Target: Peptidoglycan binding-like domain-containing protein, from Pseudomonadota.

Target sequence: MALKARLFAGDQKLEAALVSDPAHIVRGAAGEHVRKIQIALVRLDGAAIKDDGIFGPRTEAAVLAFKRKRDIVNRSYQSQADGIVGKMTMAALDQEMTVLESDTRITVEGSLCRFATTPIPNFRS

Starting binder sequence: PYAYDDPQFMADLDALLEYRDNGEADSPEARELYRRLRRYLASPDYEFDADSRRYLERFLAELA

A model of the two together, with the target as the first chain:
């Protein structure tokens, strides 16, 4: 499936991570795709990291924390989460960012104001 | 070699990131790491893709 969040849509490396195990994103990666992951972790979880586009140890820890909160674990191969952005993690990031952007999309599309003016229907996050 | 496959390059980058995040980028240890990373970028023996080079260069420029 293609990524839906505006932050992620059209990014070839993130699209690949969504559908392909060899394309998972790990510590040592660098680029705009990493910066987008970092932005999402900050916005979704309040991660105390910089969005510098370099997948360092603190970004790895933030990915791990994200996965633990959501119980994202490949039970076929492991008994606990790791700090790797694979298919399940990328899908979860995309889903939650899509929900978040629906709230801020009203603000961006209707105005350059920095606040939302229209409530979005209540969804569980 | 491809820089992000080199264990020493990765260790140096990880260490400098930690010094930066701890507010210690001006320490002698961090300045040595900064110089090493600049040497990797400048070396014709080390390869980077365009994104990796750009983001590393931005990071180092902020610590210059």
């Amino acid at each position: 499936m293609a990524l839906k969040a505006r932050l992620f849509a059209g990014d070839q490396k993130l699209e690949a991570a969504l559908v392909s195990d060899p394309a998972h994103i790990v510590r040592g990666a660098a680029g705009e795709h990493v910066r987008k992951i970092q932005i999402a972790l900050v916005r979704l979880d309040g991660a105390a990291i910089k969005d510098d586009g370099i997948f360092g140890p603190r970004t790895e820890a933030a990915v791990l924390a994200f996965k633990r909160k959501r119980d994202i674990v490949n039970r076929s191969y492991q008994s606990q989460a790791d700090g790797i952005v694979g298919k399940m993690t990328m899908a979860a990031l995309d889903q939650e960012m899509t929900v978040l952007e629906s709230d801020t999309r009203i603000t961006v599309e209707g105005s350059l104001c920095r606040f939302a003016t229209t409530p979005i229907p209540n969804f569980r996050s | 070699p491809y820089a992000y496959d080199d264990p020493q390059f990765m260790a140096d980058l990880d260490a400098l990131l930690e010094y930066r995040d701890n507010g210690e980028a001006d320490s002698p240890e961090a300045r040595e790491l900064y110089r090493r990373l600049r040497r990797y970028l400048a070396s014709p023996d080390y390869e980077f893709d365009a994104d990796s080079r750009r983001y590393l260069e931005r990071f180092l420029a902020e610590l210059a």

All structures here are computed, and every change in binding is read from how favorably a structure prediction model rates that variant's interface; nothing has been measured.

## Step 1: D21->N and R54->E

The two changes are D21->N on the binder's first helix and R54->E on its third. Together they are predicted to bind worse than the starting sequence. Binder D21 rests against target R58 and forms a salt bridge with it. N21 still touches that arginine, but the salt bridge is gone. Position 54 has no steady target contact before or after. Losing a negative charge beside a positive residue probably contributes, though the pair is not separated. The starting design remains the parent sequence.

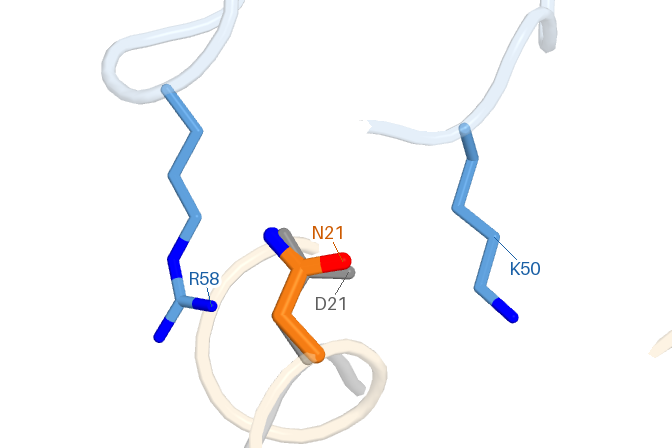
Binder D21->N beside target K50 and R58, with the old side chain in gray, the new one in orange and the target in blue. Throughout, dashed lines are the polar contacts of just the one model drawn; the text follows the consensus of the predictions, so the two can differ.

## Step 2: Y55->T

This change, on the third helix, is expected to help. Y55 reaches across target G31, E32, R35, D52 and G53, with a hydrogen bond to E32. T55 is much smaller and keeps only G31 and G53. Meanwhile its neighbors gain: binder D51 now hydrogen-bonds to the backbone of target E32, and S52 touches target A30. A likely reading is that the smaller side chain leaves room for these neighbors to engage. T55 is carried forward into the parent sequence.

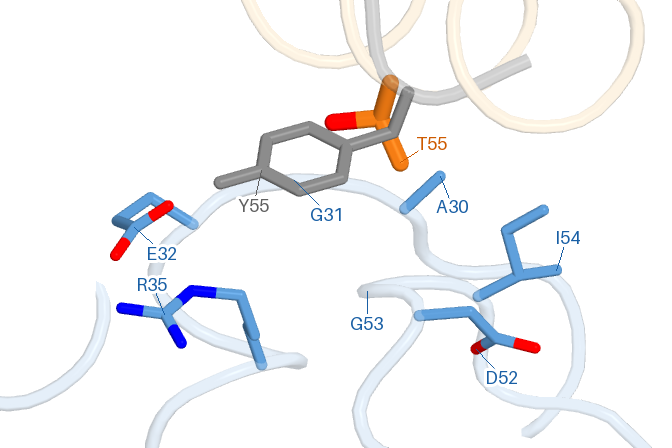
Binder Y55->T near target A30, G31, E32, R35, D52, G53 and I54.

## Step 3: D14->Y and R20->W

Both changes replace charged residues on the first helix with large aromatic ones, and the pair is predicted to bind far worse. In the parent sequence, D14 pairs with target R27 and touches P57, while R20 lies along target K50 and pairs with D52. The model cannot place either new side chain dependably. Neither tyrosine nor tryptophan carries the charge needed to replace these salt bridges, which may explain the drop, but the share due to each is unknown. The parent sequence is unchanged.

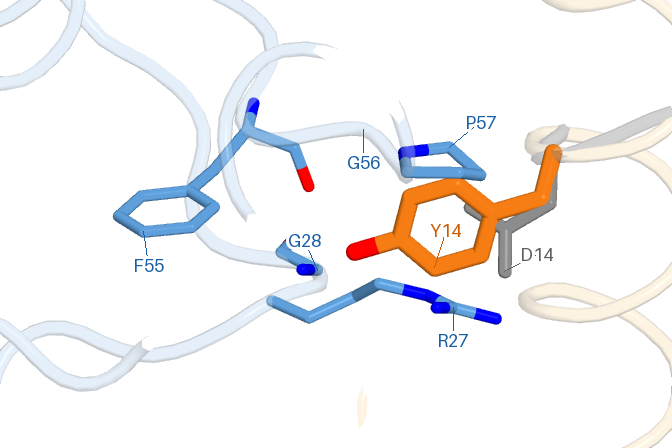
Binder D14->Y, laid onto the parent's pose, near target R27, G28, F55, G56 and P57.

## Step 4: E18->S and D51->S

Here two acidic residues become serine, one on the first helix and one on the third. The double variant is expected to reduce affinity sharply. E18 forms a salt bridge with target R58; D51 sits against target G31 and hydrogen-bonds to the backbone of E32. With serine at both positions, the model finds no reliable placement for either. Serine is short and uncharged, so it cannot restore the salt bridge to R58, but this pair does not show which loss matters more. Both acids stay in the parent sequence.

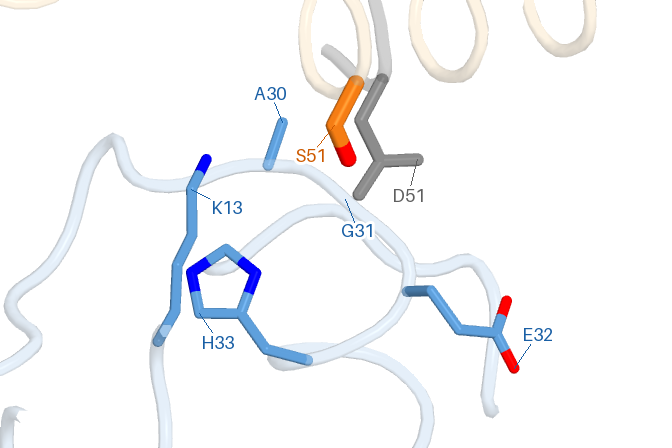
Binder D51->S near target K13, A30, G31, E32 and H33.

## Step 5: D51->L

Now position 51 changes alone, from aspartate to leucine, and the variant is predicted to bind far worse. The acid's contact with target G31 and its hydrogen bond to the backbone of E32 have no dependable counterpart in the new model. Leucine's side chain is nonpolar and cannot hydrogen-bond, a plausible reason for the loss. Because nothing else changes, this result does belong to position 51. D51 is retained.

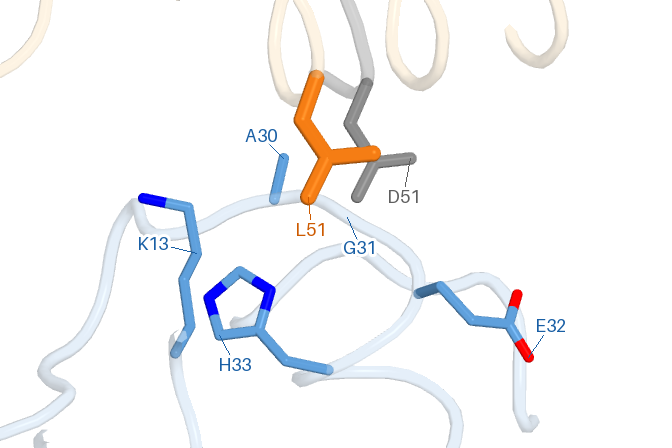
Binder D51->L near target K13, A30, G31, E32 and H33.

## Step 6: R20->K

This change keeps the positive charge on the first helix, yet it is predicted to impair binding severely. R20 touches target K50 and forms a salt bridge with D52; K20 makes no steady contact with the target. Elsewhere, binder R58 picks up a salt bridge with target E32, which evidently does not compensate. Charge alone seems insufficient here: arginine's larger, flatter charged group may suit the site better than lysine's compact one. The parent sequence keeps R20.

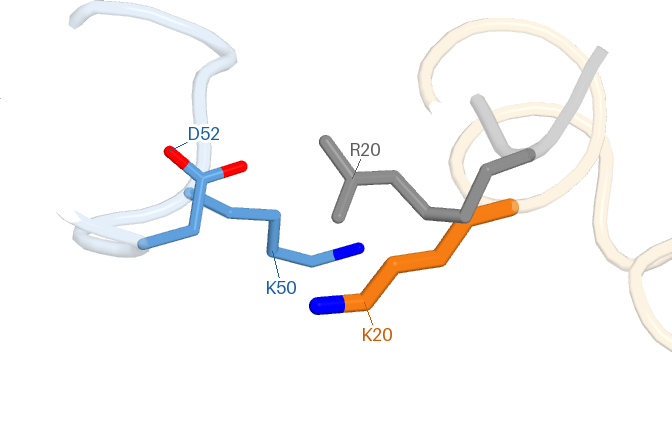
Binder R20->K near target K50 and D52.

## Step 7: R20->D and T55->L

The first change reverses the charge at position 20, and the second puts a larger, greasy side chain at position 55. Combined, they are expected to hurt binding badly. The parent's R20 contacts with target K50 and D52, and T55's contacts with G31 and G53, are replaced by side chains the model cannot position with confidence. An aspartate facing target D52 would bring like charges together, a probable part of the problem. What leucine contributes at 55 cannot be isolated. Neither change is kept.

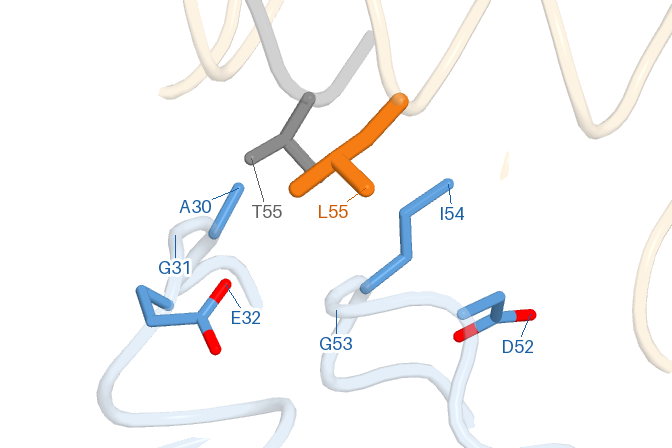
Binder T55->L near target A30, G31, E32, D52, G53 and I54.

## Step 8: F59->L

On the third helix, phenylalanine gives way to leucine, and the result is predicted to bind worse. L59 still rests on target I54, just as F59 does, so the main contact survives. One contact disappears nearby: T55 no longer touches target G31. Leucine is smaller and lacks the aromatic ring, so it may cover I54 less fully. F59 remains in the parent sequence.

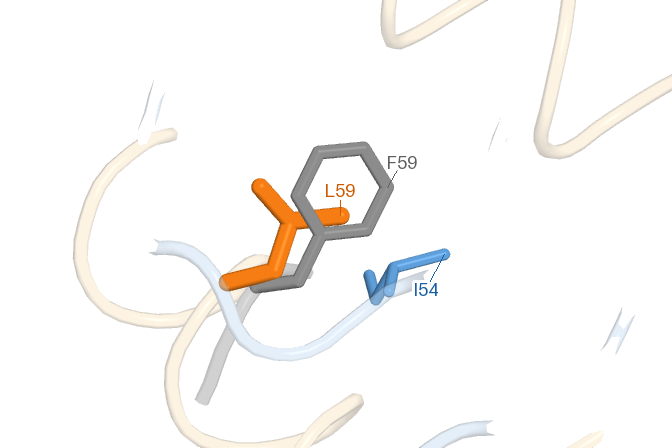
Binder F59->L against target I54.

## Step 9: S52->A

This small change on the third helix is predicted to improve binding. S52 touches target A30, and A52 touches the same residue, so the contact list is identical. What differs is polarity: alanine lacks serine's hydroxyl group, and a nonpolar methyl may be more at ease against the target's own alanine. That remains an inference, since no new contact accounts for the gain. A52 joins T55 in the parent sequence.

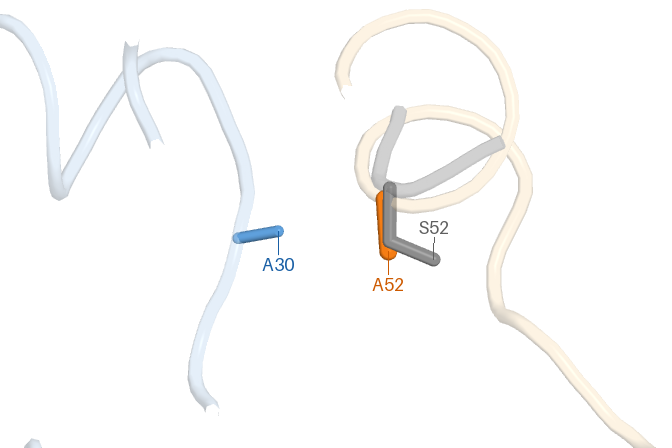
Binder S52->A against target A30.

## Step 10: L17->M and L56->W

One leucine on the first helix becomes methionine, and one on the third becomes tryptophan. The pair is expected to reduce affinity greatly, even though contacts appear to increase. In the parent sequence both leucines touch target I54. M17 keeps that contact and adds G56; W56 keeps it and adds A30. The contacts therefore do not explain the result. Tryptophan's bulk could strain the fit, but the two changes are not separated. Both leucines stay.

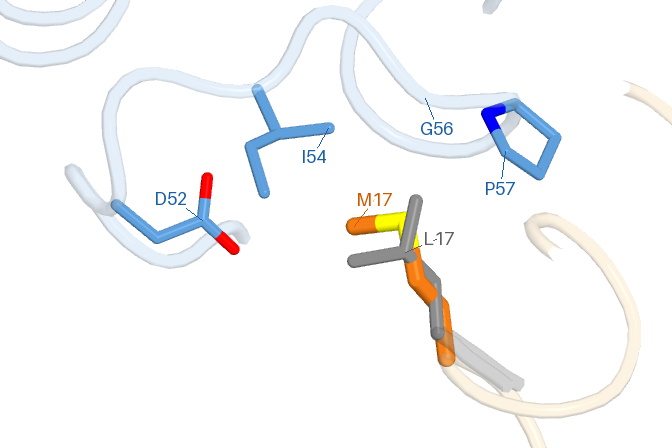
Binder L17->M near target D52, I54, G56 and P57.

## Step 11: F59->R

Position 59 changes again, this time to arginine, and the variant is predicted to bind far worse. The parent's F59 lies against target I54, a nonpolar contact. The model gives R59 no dependable position. A charged side chain is a poor partner for isoleucine, which probably accounts for much of the loss. The parent sequence still carries F59.

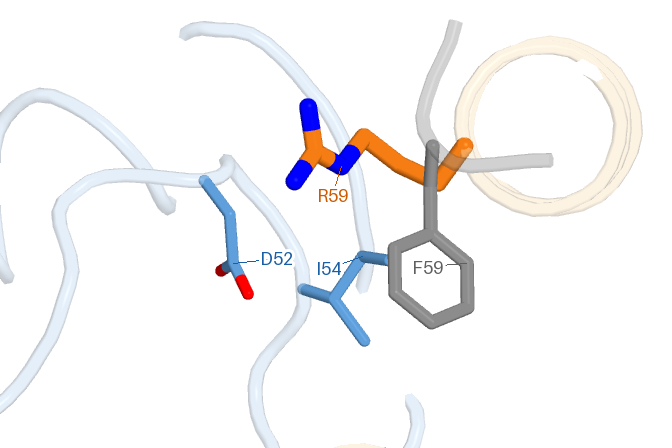
Binder F59->R near target D52 and I54.

## Step 12: M10->T

With this change on the first helix, predicted binding stays about the same. M10 touches target G28, while T10 has no steady contact with the target. Losing the contact at so little cost suggests that it contributes little in the model; glycine has no side chain for methionine to grip. As there is no gain, the parent sequence keeps M10.

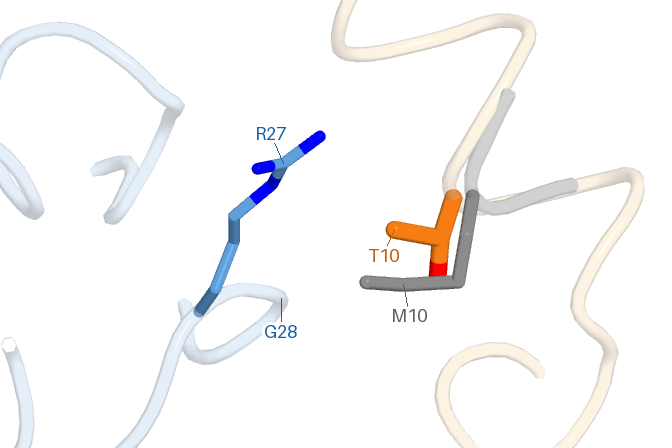
Binder M10->T near target R27 and G28.

## Step 13: L17->F

Leucine on the first helix becomes phenylalanine, a change predicted to impair binding strongly. L17 rests against target I54, but F17 has no position the model can settle on. Both residues are nonpolar, so greasiness is not the issue; the larger, rigid ring may simply not fit where leucine does. L17 stays in the parent sequence.

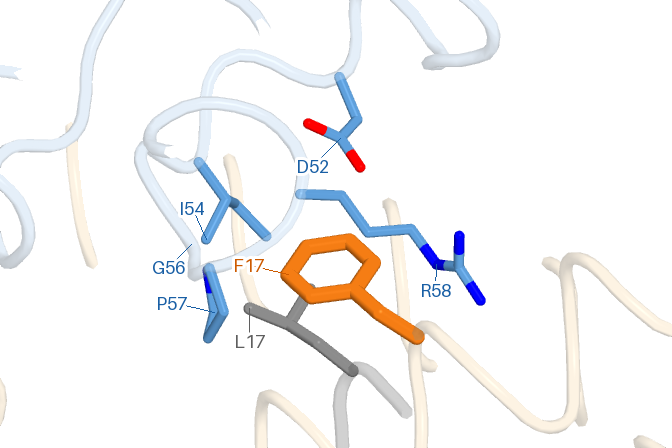
Binder L17->F near target D52, I54, G56, P57 and R58.

## Step 14: Y4->L and N22->T

The first change lies in a loop near the start of the binder, the second on the first helix. Together they are expected to leave affinity about level. Y4 rests against target G28, whereas L4 makes only faint contact with G28, A29 and A30. N22 hydrogen-bonds to target R58, and T22 merely grazes it. Neither original contact appears essential in the model, although offsetting effects cannot be excluded. The parent sequence keeps Y4 and N22.

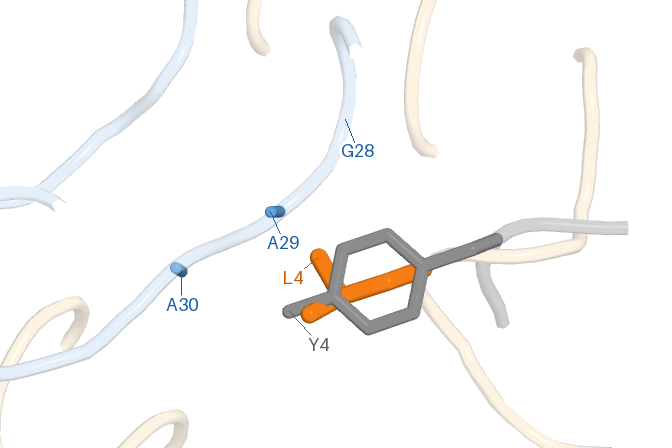
Binder Y4->L near target G28, A29 and A30.

## Step 15: Y4->M and L56->H

The loop tyrosine becomes methionine, and the third-helix leucine becomes histidine. This pair is predicted to bind better. M4 has no steady target contact, so Y4's touch on G28 is lost. H56 keeps L56's contact with target I54 and adds A30. That extra contact makes histidine the likelier source of the gain, but the changes were not tried apart. M4 and H56 both enter the parent sequence, alongside A52 and T55.

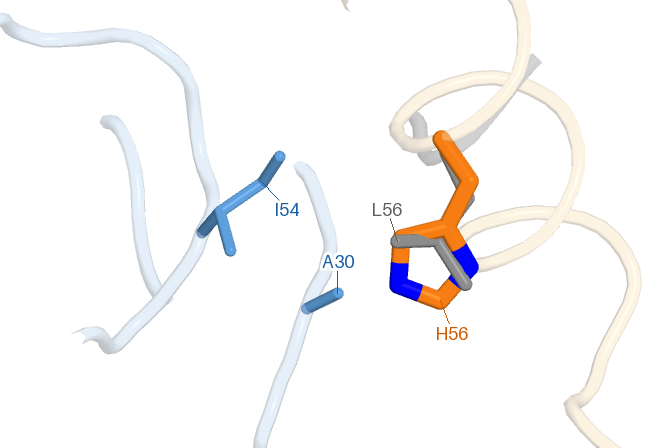
Binder L56->H near target A30 and I54.

## Step 16: F59->L

The change from step 8 returns in the updated parent sequence, and here it is expected to hurt binding much more. L59 touches target I54, as F59 does, and also D52. The added contact does not rescue it, perhaps because leucine offers less surface than the aromatic ring and gains little beside a charged aspartate. F59 is kept.

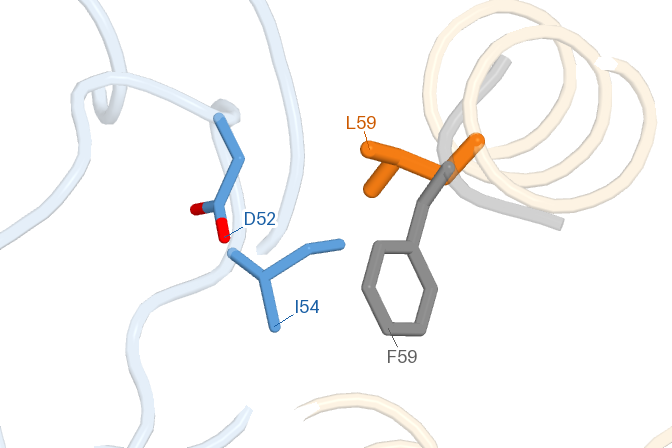
Binder F59->L near target D52 and I54.

## The final design

The overall best is the parent sequence from step 15: the starting design with Y4->M, S52->A, Y55->T and L56->H. It is predicted to bind far better than the start, with a confidently modelled interface.

Final binder sequence: PYAMDDPQFMADLDALLEYRDNGEADSPEARELYRRLRRYLASPDYEFDADARRTHERFLAELA

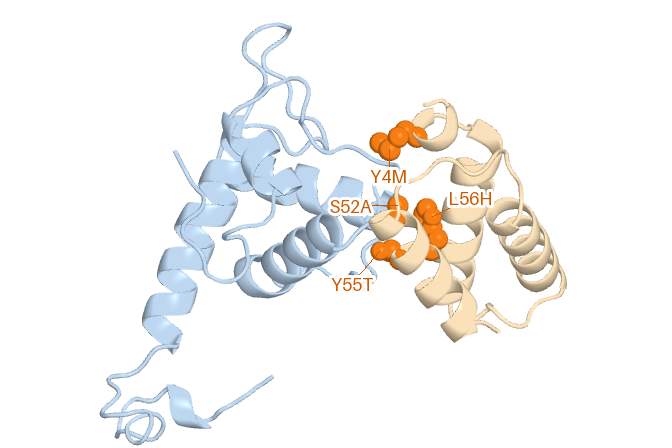
The whole final complex, with the target in pale blue, the binder in pale orange, and the side chains that differ from the start as orange spheres.

## What this target wants from a binder

The predictions favor a first helix that matches the target's charges. R20, facing target K50 and D52, is the clearest case: even lysine fails alone. Acids at D14, E18 and D21 suit target R27 and R58, although each was tested only alongside another change. D49 pairs with target K13 but was never varied.

Around target I54, the predictions favor leucine at 17 and phenylalanine at 59. Phenylalanine at 17 is too much, while leucine or arginine at 59 is not enough or not suitable. Position 56 accepts histidine, at least alongside M4; tryptophan there failed only in company with M17, so its own effect is open.

Where the third helix meets target A30, G31 and E32, the model prefers small side chains at 52 and 55, with alanine and threonine the best tried. Between them, D51 should keep its acid, which hydrogen-bonds to the backbone of E32. Positions 4, 10 and 22 look more forgiving, though 4 and 22 were never changed alone.

Above all, avoid trading a matched charge for bulk or grease, and do not judge a change by its number of contacts: some variants here gain contacts and are still predicted to bind worse.